The starting design is a 63-residue minibinder that lays two helices against its target, the pentacotripeptide-repeat region of a PRORP domain-containing protein from flowering plants (Mesangiospermae).

Target sequence: MYSKCGSMDNTFMVFNKKPNPNLTSWNIMITWLAKNGLGEDAIDLFNEFKKAGLKPDGQMFIGVFHACSVLEDTTEGLLHFESMSKDYGIVPTIDHYVSVVDMLGSTGYLEEALEFIEKMPLMSIFRKP

Starting design: QSKKEAKKELKQVQAFFGLAWKIFEKVAKKSGGKDDKKLKKRVEKLLKKYGKFIKVLEYYLKQ

Co-folded model of the target and the binder:
């Protein structure tokens, strides 16, 4: 096994040496960690981002949901989905709903995934109260 | 502006249809227990609902 984790540690150290990493840099690193199966590290980095007083965007939450899917921690993923709007005022987009349903479906929670789809708000001209 | 919003909504409903279809495929591979049949019927109902929305939105966009 080549030292991909070691190479990632060096990339992470270079990222941490940046005096003011921009939002794109944080998003890239969190996403990369999640996609490489390092879900705990992705969540830890997300927590560091928040501790730095920085405001997450919608794209960062996509990375967070992927990390939760890798960890098979659907409860944490759903809490982050709620926090996105409650704590940060981010209106969930279709991509956010897709990510959460994929998390639930891929971890075997098919009825819960369906309930989530059934409760999704639609901006429809034909869904008036 | 309202056709731009309808195009956005069409993409949203198409995404919901795709999600429901993925769930349908997974449920269809399960054995035919009572709870599985109920879940399958719920997904079929959603597919029909979103399919109708898609058709209505496509018609509106053709005007």
């Amino acid at each position: 096994m080549y030292s991909k984790c070691g190479s990632m540690d060096n990339t992470f150290m270079v990222f941490n040496k940046k005096p003011n990493p921009n939002l794109t840099s944080w998003n890239i690193m969190i996403t990369w960690l999640a996609k490489n199966g390092l879900g705990e590290d992705a969540i830890d980095l997300f927590n560091e981002f928040k501790k730095a007083g920085l405001k997450p965007d919608g794209q960062m939450f996509i990375g967070v949901f992927h990390a939760c899917s890798v960890l098979e921690d659907t409860t944490e993923g759903l809490l982050h989905f709620e926090s996105m709007s409650k704590d940060y005022g981010i209106v969930p987009t279709i991509d956010h709903y897709v990510s959460v349903v994929d998390m639930l479906g891929s971890t075997g929670y098919l009825e819960e995934a369906l309930e989530f789809i059934e409760k999704m708000p639609l901006m429809s001209i034909f869904r008036k109260p | 502006q309202s056709k731009k919003e309808a195009k956005k909504e069409l993409k949203q409903v198409q995404a919901f249809f795709g999600l429901a279809w993925k769930i349908f495929e997974k449920v269809a591979k399960k054995s035919g227990g009572k709870d599985d049949k109920k879940l399958k019927k719920r997904v079929e109902k959603l597919l029909k609902k979103y399919g109708k929305f898609i058709k209505v939105l496509e018609y509106y966009l053709k005007q």

Binder helix 1 runs from the target's loop at Met123 to Ile125, across Ile94, Val98 and Val101, to Leu110. Helix 2 covers the target's Leu114, Ile117, Leu122 and Phe126. Salt bridges join binder Lys22 to target Asp102, and binder Arg42 to target Glu111 and Glu118.

All structures and outcomes here are computed, and none has been confirmed by experiment. Each trial mutates the parent sequence, the best binder design so far, and is compared with it.

## Trial 1: Tyr50Val

Tyr50Val is a poorer predicted binder. The parent's tyrosine, on helix 2, rests against target Ile117 and Leu122, whereas the variant cannot be placed reliably on the target. Valine is hydrophobic but probably too short to replace the ring. Tyr50 stays.

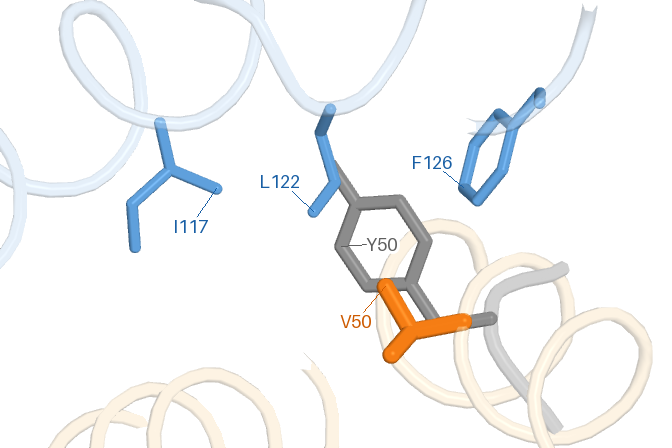
Tyr50Val beside target Ile117, Leu122 and Phe126, with the old side chain gray, the new one orange and target residues blue. Only one of the repeated predictions is pictured each time, with dashes for its possible hydrogen bonds; the discussion ignores those that don't recur across predictions.

## Trial 2: Leu19Thr

With Leu19Thr, predicted affinity rises. Leucine on helix 1 touches target Val98, Val101 and Ile117; threonine keeps only Val101. Nearby, binder Phe16 shifts from target Ile94 and Leu122 toward Val98, while binder Glu5 and Ala6 reach target Ile125 and Phe126, respectively. The smaller residue may let the helix settle differently. Thr19 is carried forward.

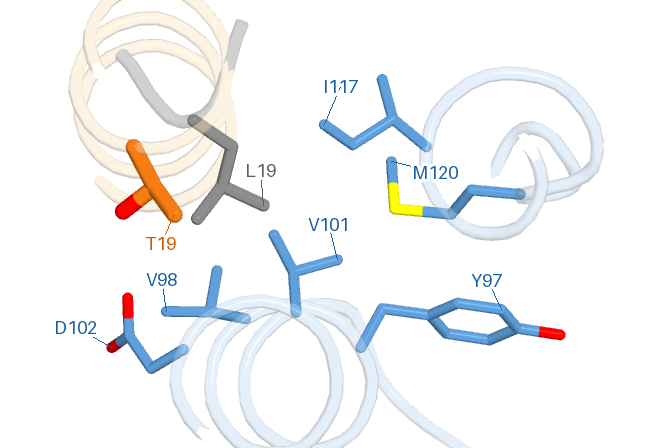
Leu19Thr among target Val98, Val101, Ile117 and Met120.

## Trial 3: Phe16Tyr and Arg42Ile

Together, Phe16Tyr and Arg42Ile are expected to reduce affinity sharply. The first adds a hydroxyl to a ring lying on target Val98, Ile117 and Met120. The second removes the charge that pairs with target Glu111 and Glu118. No dependable binding arrangement emerges, and either mutation could be responsible. Neither is kept.

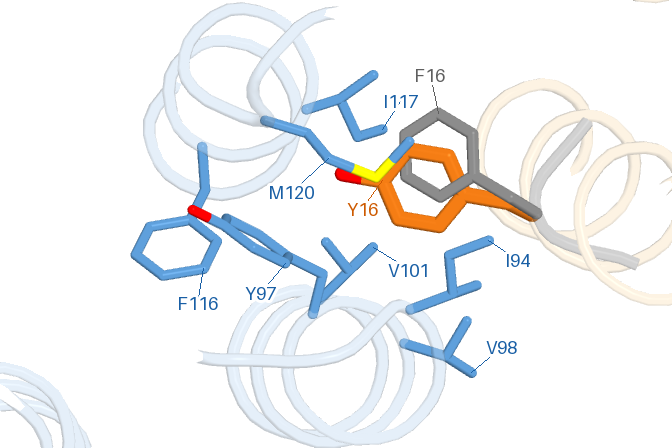
Phe16Tyr near target Ile94, Val98, Ile117 and Met120.

## Trial 4: Lys26Glu

Predicted affinity falls with Lys26Glu. The parent's lysine lies against target Leu110, but the variant's position is uncertain. Glutamate has less hydrocarbon to offer that leucine, and its negative charge may suit this acidic region of the target poorly. Lys26 remains.

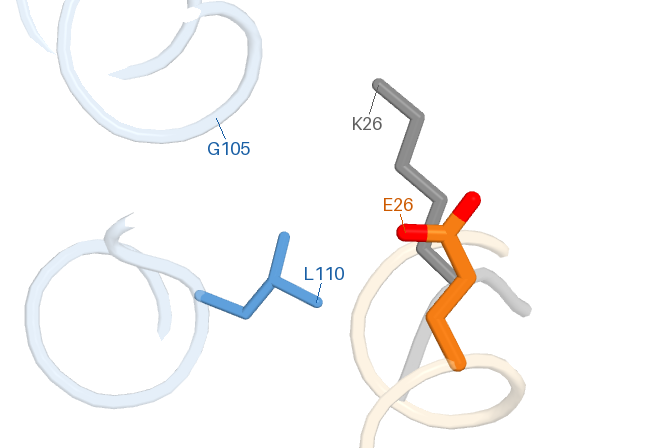
Lys26Glu next to target Gly105 and Leu110.

## Trial 5: Phe16Ala and Lys30Arg

The double mutant Phe16Ala, Lys30Arg is a better predicted binder. Where the ring covered target Val98, Ile117 and Met120, alanine just brushes Met120 and Leu122. Arg30 settles onto target Leu110, which lysine only grazed. Binder Lys26 also gains target Gly105, and binder Leu39 gains Leu110 and Glu111. Less bulk at position 16, better packing at 30, or both could explain the result. Both mutations enter the parent sequence.

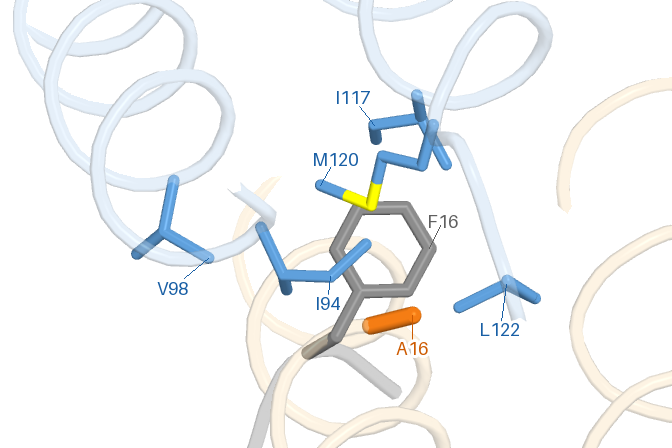
Phe16Ala with target Val98, Ile117, Met120 and Leu122.

## Trial 6: Arg42Leu

Arg42Leu is a much poorer predicted binder. Arginine does two jobs on helix 2, lying against target Leu114 while forming salt bridges with Glu111 and Glu118. Leucine could supply the hydrophobic surface but not the charge, which probably explains why no convincing complex is found. Arg42 is retained.

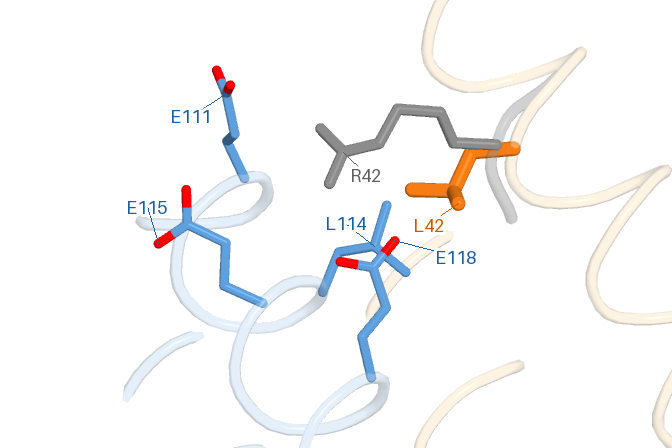
Arg42Leu, overlaid on the parent's pose, near target Glu111, Leu114 and Glu118.

## Trial 7: Leu39Glu

Leu39Glu is expected to reduce affinity greatly. The leucine nestles against target Leu110, Glu111 and Leu114, and without it the model cannot settle on a placement. A carboxylate here would plausibly both spoil the hydrophobic packing and repel Glu111. The parent keeps Leu39.

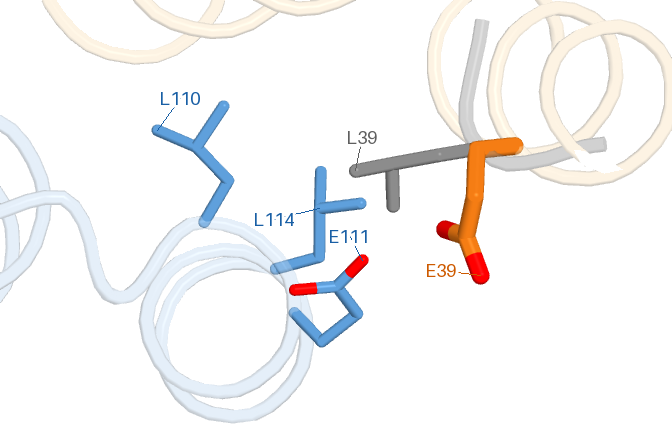
Leu39Glu facing target Leu110, Glu111 and Leu114.

## Trial 8: Glu9Leu

Glu9Leu lowers predicted affinity. Glutamate on helix 1 contacts target Met123 and hydrogen-bonds to the backbone of Ile125. Leucine loses both interactions and only skims Leu122. The exposed backbone of this target loop appears to favor a polar partner, so Glu9 stays.

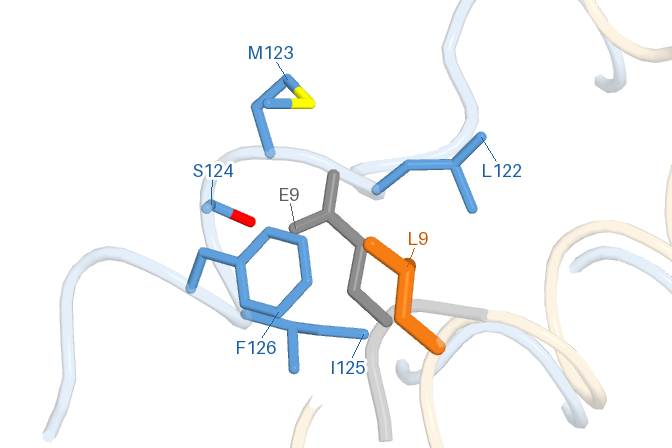
Glu9Leu alongside the target loop from Leu122 to Phe126.

## Trial 9: Arg42Tyr

Predicted affinity falls steeply with Arg42Tyr. Tyrosine is large and can donate a hydrogen bond, but it cannot reproduce the salt bridges to target Glu111 and Glu118, and the complex is left undefined. Taken with the leucine result, this points to a need for positive charge. The parent is unchanged.

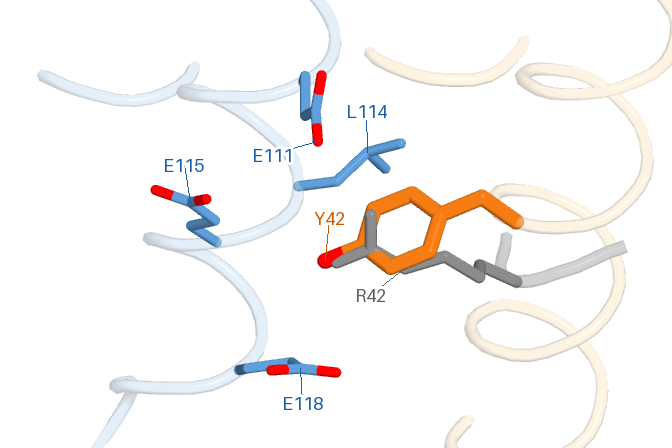
Arg42Tyr beside target Glu111, Leu114 and Glu118.

## Trial 10: Asp36Ile

Asp36Ile is a far poorer predicted binder. Asp36 has no consistent contact with the target, so contacts do not explain why the variant lacks a reliable placement. Aspartate often stabilizes the beginning of a helix, and it may do so for helix 2. It is retained.

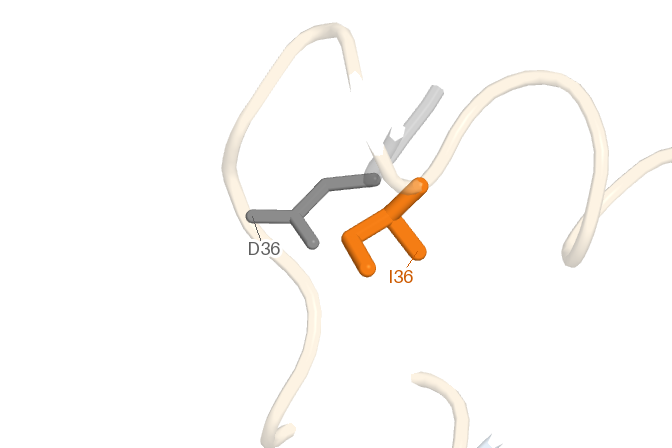
Asp36Ile, with no target residue close enough to be drawn.

## Trial 11: Val27Phe

With Val27Phe, predicted affinity drops sharply. Valine on helix 1 meets target Leu110, as do binder Lys26, Arg30 and Leu39. The variant yields no trustworthy complex, perhaps because a ring cannot fit among these neighbors. Val27 stays.

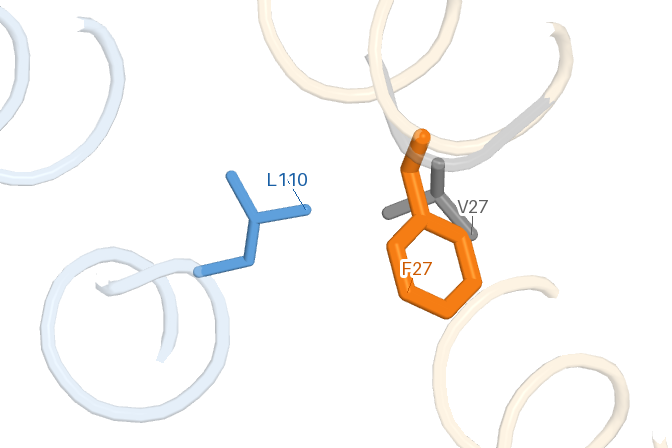
Val27Phe next to target Leu110.

## Trial 12: Leu57Phe

Leu57Phe is expected to reduce affinity substantially. Leucine, late in helix 2, touches target Phe126, and phenylalanine keeps that contact while adding Ile125. The contacts do not account for the loss, a reminder that touching more of the target need not help. Leu57 remains.

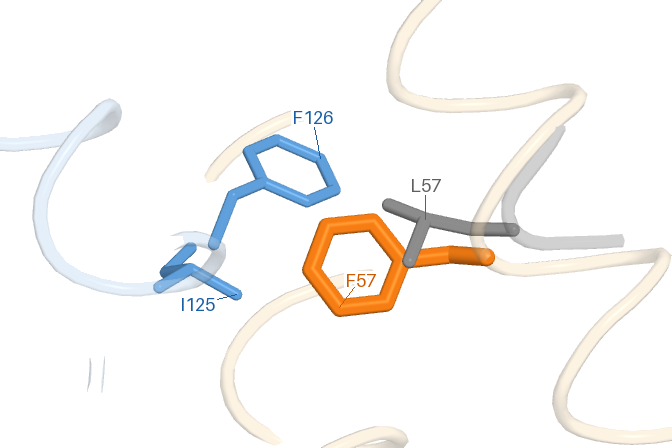
Leu57Phe against target Ile125 and Phe126.

## Trial 13: Tyr50Asn

Tyr50Asn gives a much poorer predicted binder. In this parent, tyrosine leans on target Ile117 and Leu122 and hydrogen-bonds to the Ile117 backbone. With asparagine, the binder's position becomes uncertain. Like valine, it probably cannot fill the ring's space, and it is polar as well. Tyr50 is kept.

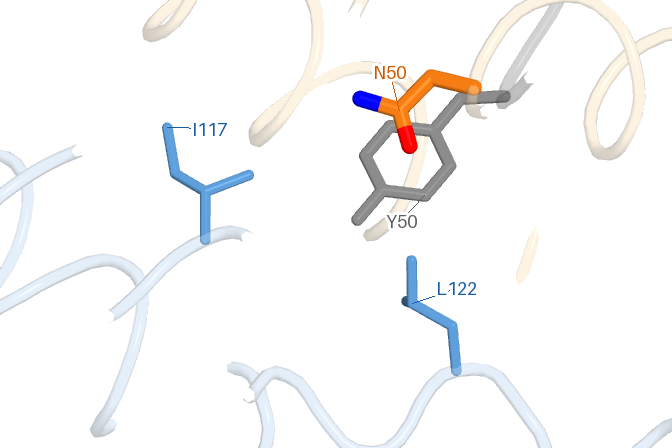
Tyr50Asn near target Ile117 and Leu122.

## Trial 14: Thr19Leu

Thr19Leu is expected to enhance affinity. Threonine now touches target Val101, Ile117 and Met120; leucine holds these and adds Val98. This reverses trial 2, yet both steps are favorable. One plausible reason is that the bulky binder Phe16 has since become alanine, leaving room for leucine on the same hydrophobic patch. Leu19 returns to the parent sequence.

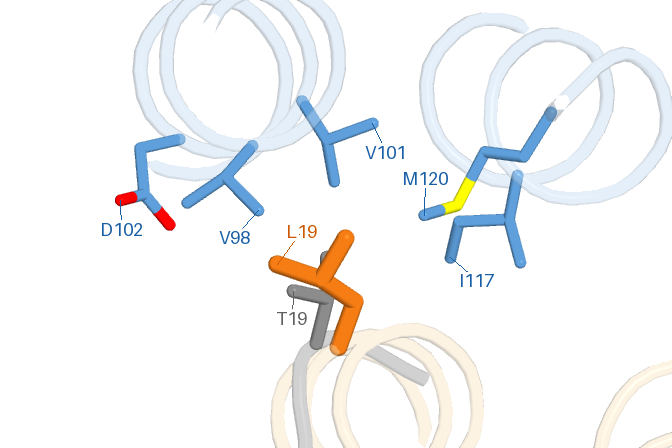
Thr19Leu among target Val98, Val101, Ile117 and Met120.

## Trial 15: Glu5Asp

Predicted affinity rises with Glu5Asp. Glutamate, early in helix 1, has no lasting target contact, whereas aspartate rests on target Met123. Elsewhere, binder Phe53 loses touch with target Phe126. The shorter side chain may sit more snugly beside the loop, and Asp5 is carried forward.

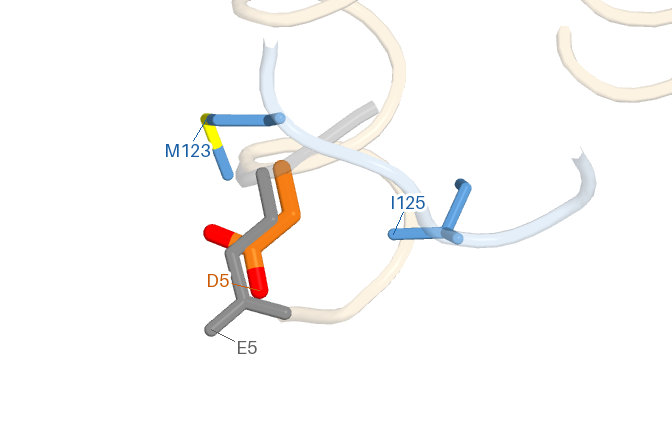
Glu5Asp near target Met123 and Ile125.

## Trial 16: Ala15Ile and Lys52Arg

Ala15Ile combined with Lys52Arg makes a better predicted binder. Isoleucine on helix 1 reaches target Ile94, which alanine did not, while position 52 on helix 2 makes no regular target contact in either form. The added hydrophobic packing is a plausible cause, but neither mutation is tested alone. Both are adopted.

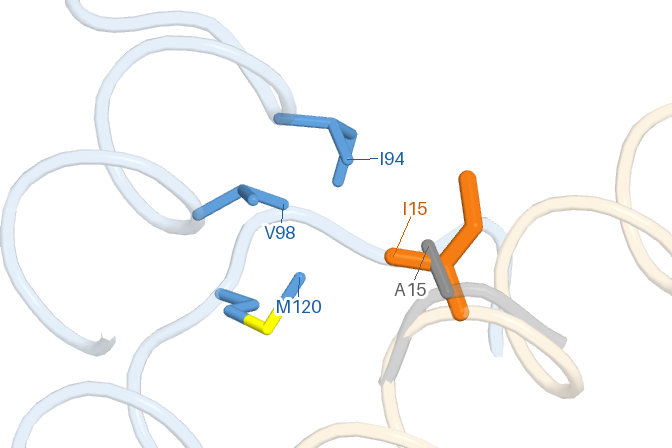
Ala15Ile beside target Ile94, Val98 and Met120.

## Trial 17: Ile23Leu

Ile23Leu leaves predicted affinity essentially unchanged. Isoleucine on helix 1 contacts target Leu110 and Ala113, and leucine extends this to Leu114 and Ile117. Either isomer seems to satisfy this hydrophobic site. The parent keeps Ile23.

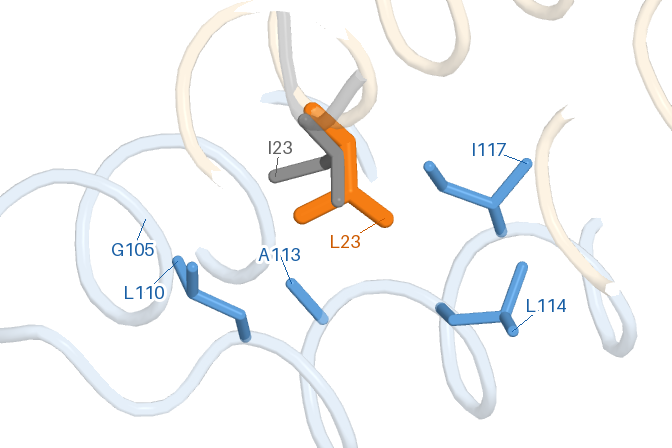
Ile23Leu with target Leu110, Ala113, Leu114 and Ile117.

## Trial 18: Tyr50Phe

Tyr50Phe is about as good a predicted binder as its parent. Tyrosine here touches target Leu122, and phenylalanine touches Ile117 too, although binder Leu57 loses target Phe126. Set beside valine and asparagine, this suggests that the ring matters and the hydroxyl is dispensable. Tyr50 stays.

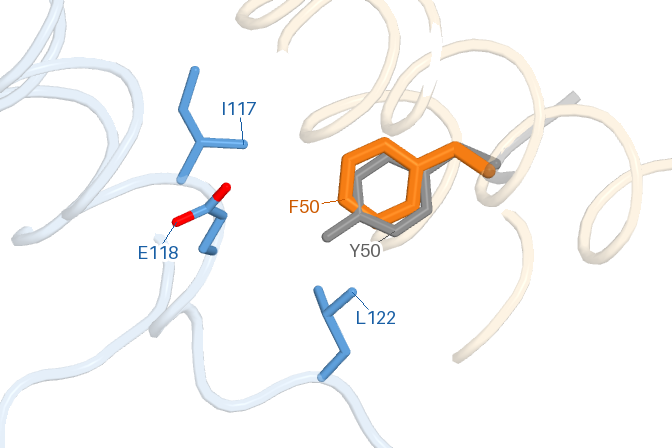
Tyr50Phe near target Ile117, Glu118 and Leu122.

## Trial 19: Leu46Ile and Val56Ala

Leu46Ile with Val56Ala, both on helix 2, is expected to make little difference to affinity. Isoleucine keeps leucine's contact with target Glu118 and adds Leu114, while alanine gives up valine's contact with target Phe126. Both mutations may be neutral, or their effects may cancel. Neither is carried forward.

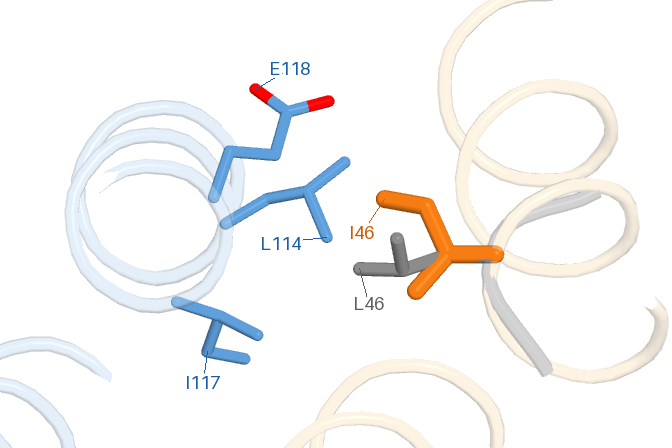
Leu46Ile beside target Leu114, Ile117 and Glu118.

## The resulting design

The best design comes from trial 16 and carries Glu5Asp, Ala15Ile, Phe16Ala, Lys30Arg and Lys52Arg. It is a far better predicted binder than the starting design, and its interface is modelled with confidence.

Final design: QSKKDAKKELKQVQIAFGLAWKIFEKVAKRSGGKDDKKLKKRVEKLLKKYGRFIKVLEYYLKQ

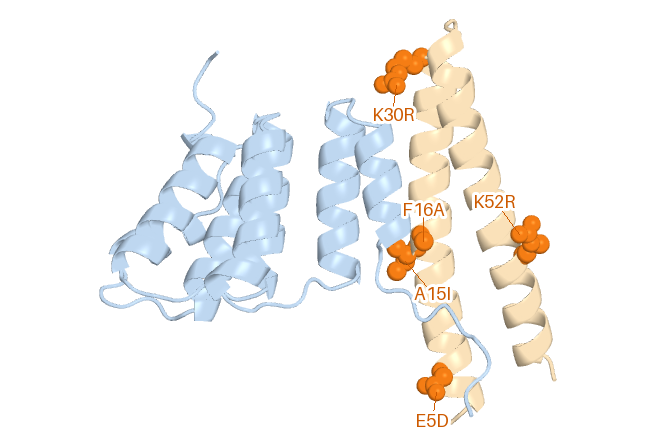
The final complex, with the target pale blue, the binder pale orange and side chains that differ from the start as orange spheres.

## What this target wants from a binder

The predictions favor hydrophobic side chains of well-matched size. Binder Leu19 covers target Val98, Val101, Ile117 and Met120, and is preferred when position 16 is alanine. Isoleucine or leucine at binder position 23, with Val27 and Leu39, surrounds target Leu110. Binder position 50 calls for an aromatic ring against target Leu122, and Leu57 suits target Phe126.

Around this core, the predictions favor arginine at binder position 42 for target Glu111 and Glu118, and lysine over glutamate at 26. Along the target's loop, they favor binder Glu9 for its hydrogen bond to the Ile125 backbone and Asp5 beside Met123. Binder Ile15, Ala16, Arg30 and Arg52 belong to favorable pairs of mutations, so their individual worth is unresolved.

The changes predicted to be harmful are uncharged residues at binder position 42, glutamate at 26 or 39, small side chains at 50, phenylalanine at 27 or 57, and hydrophobic replacements for Glu9 or Asp36, even though the latter sits away from the target.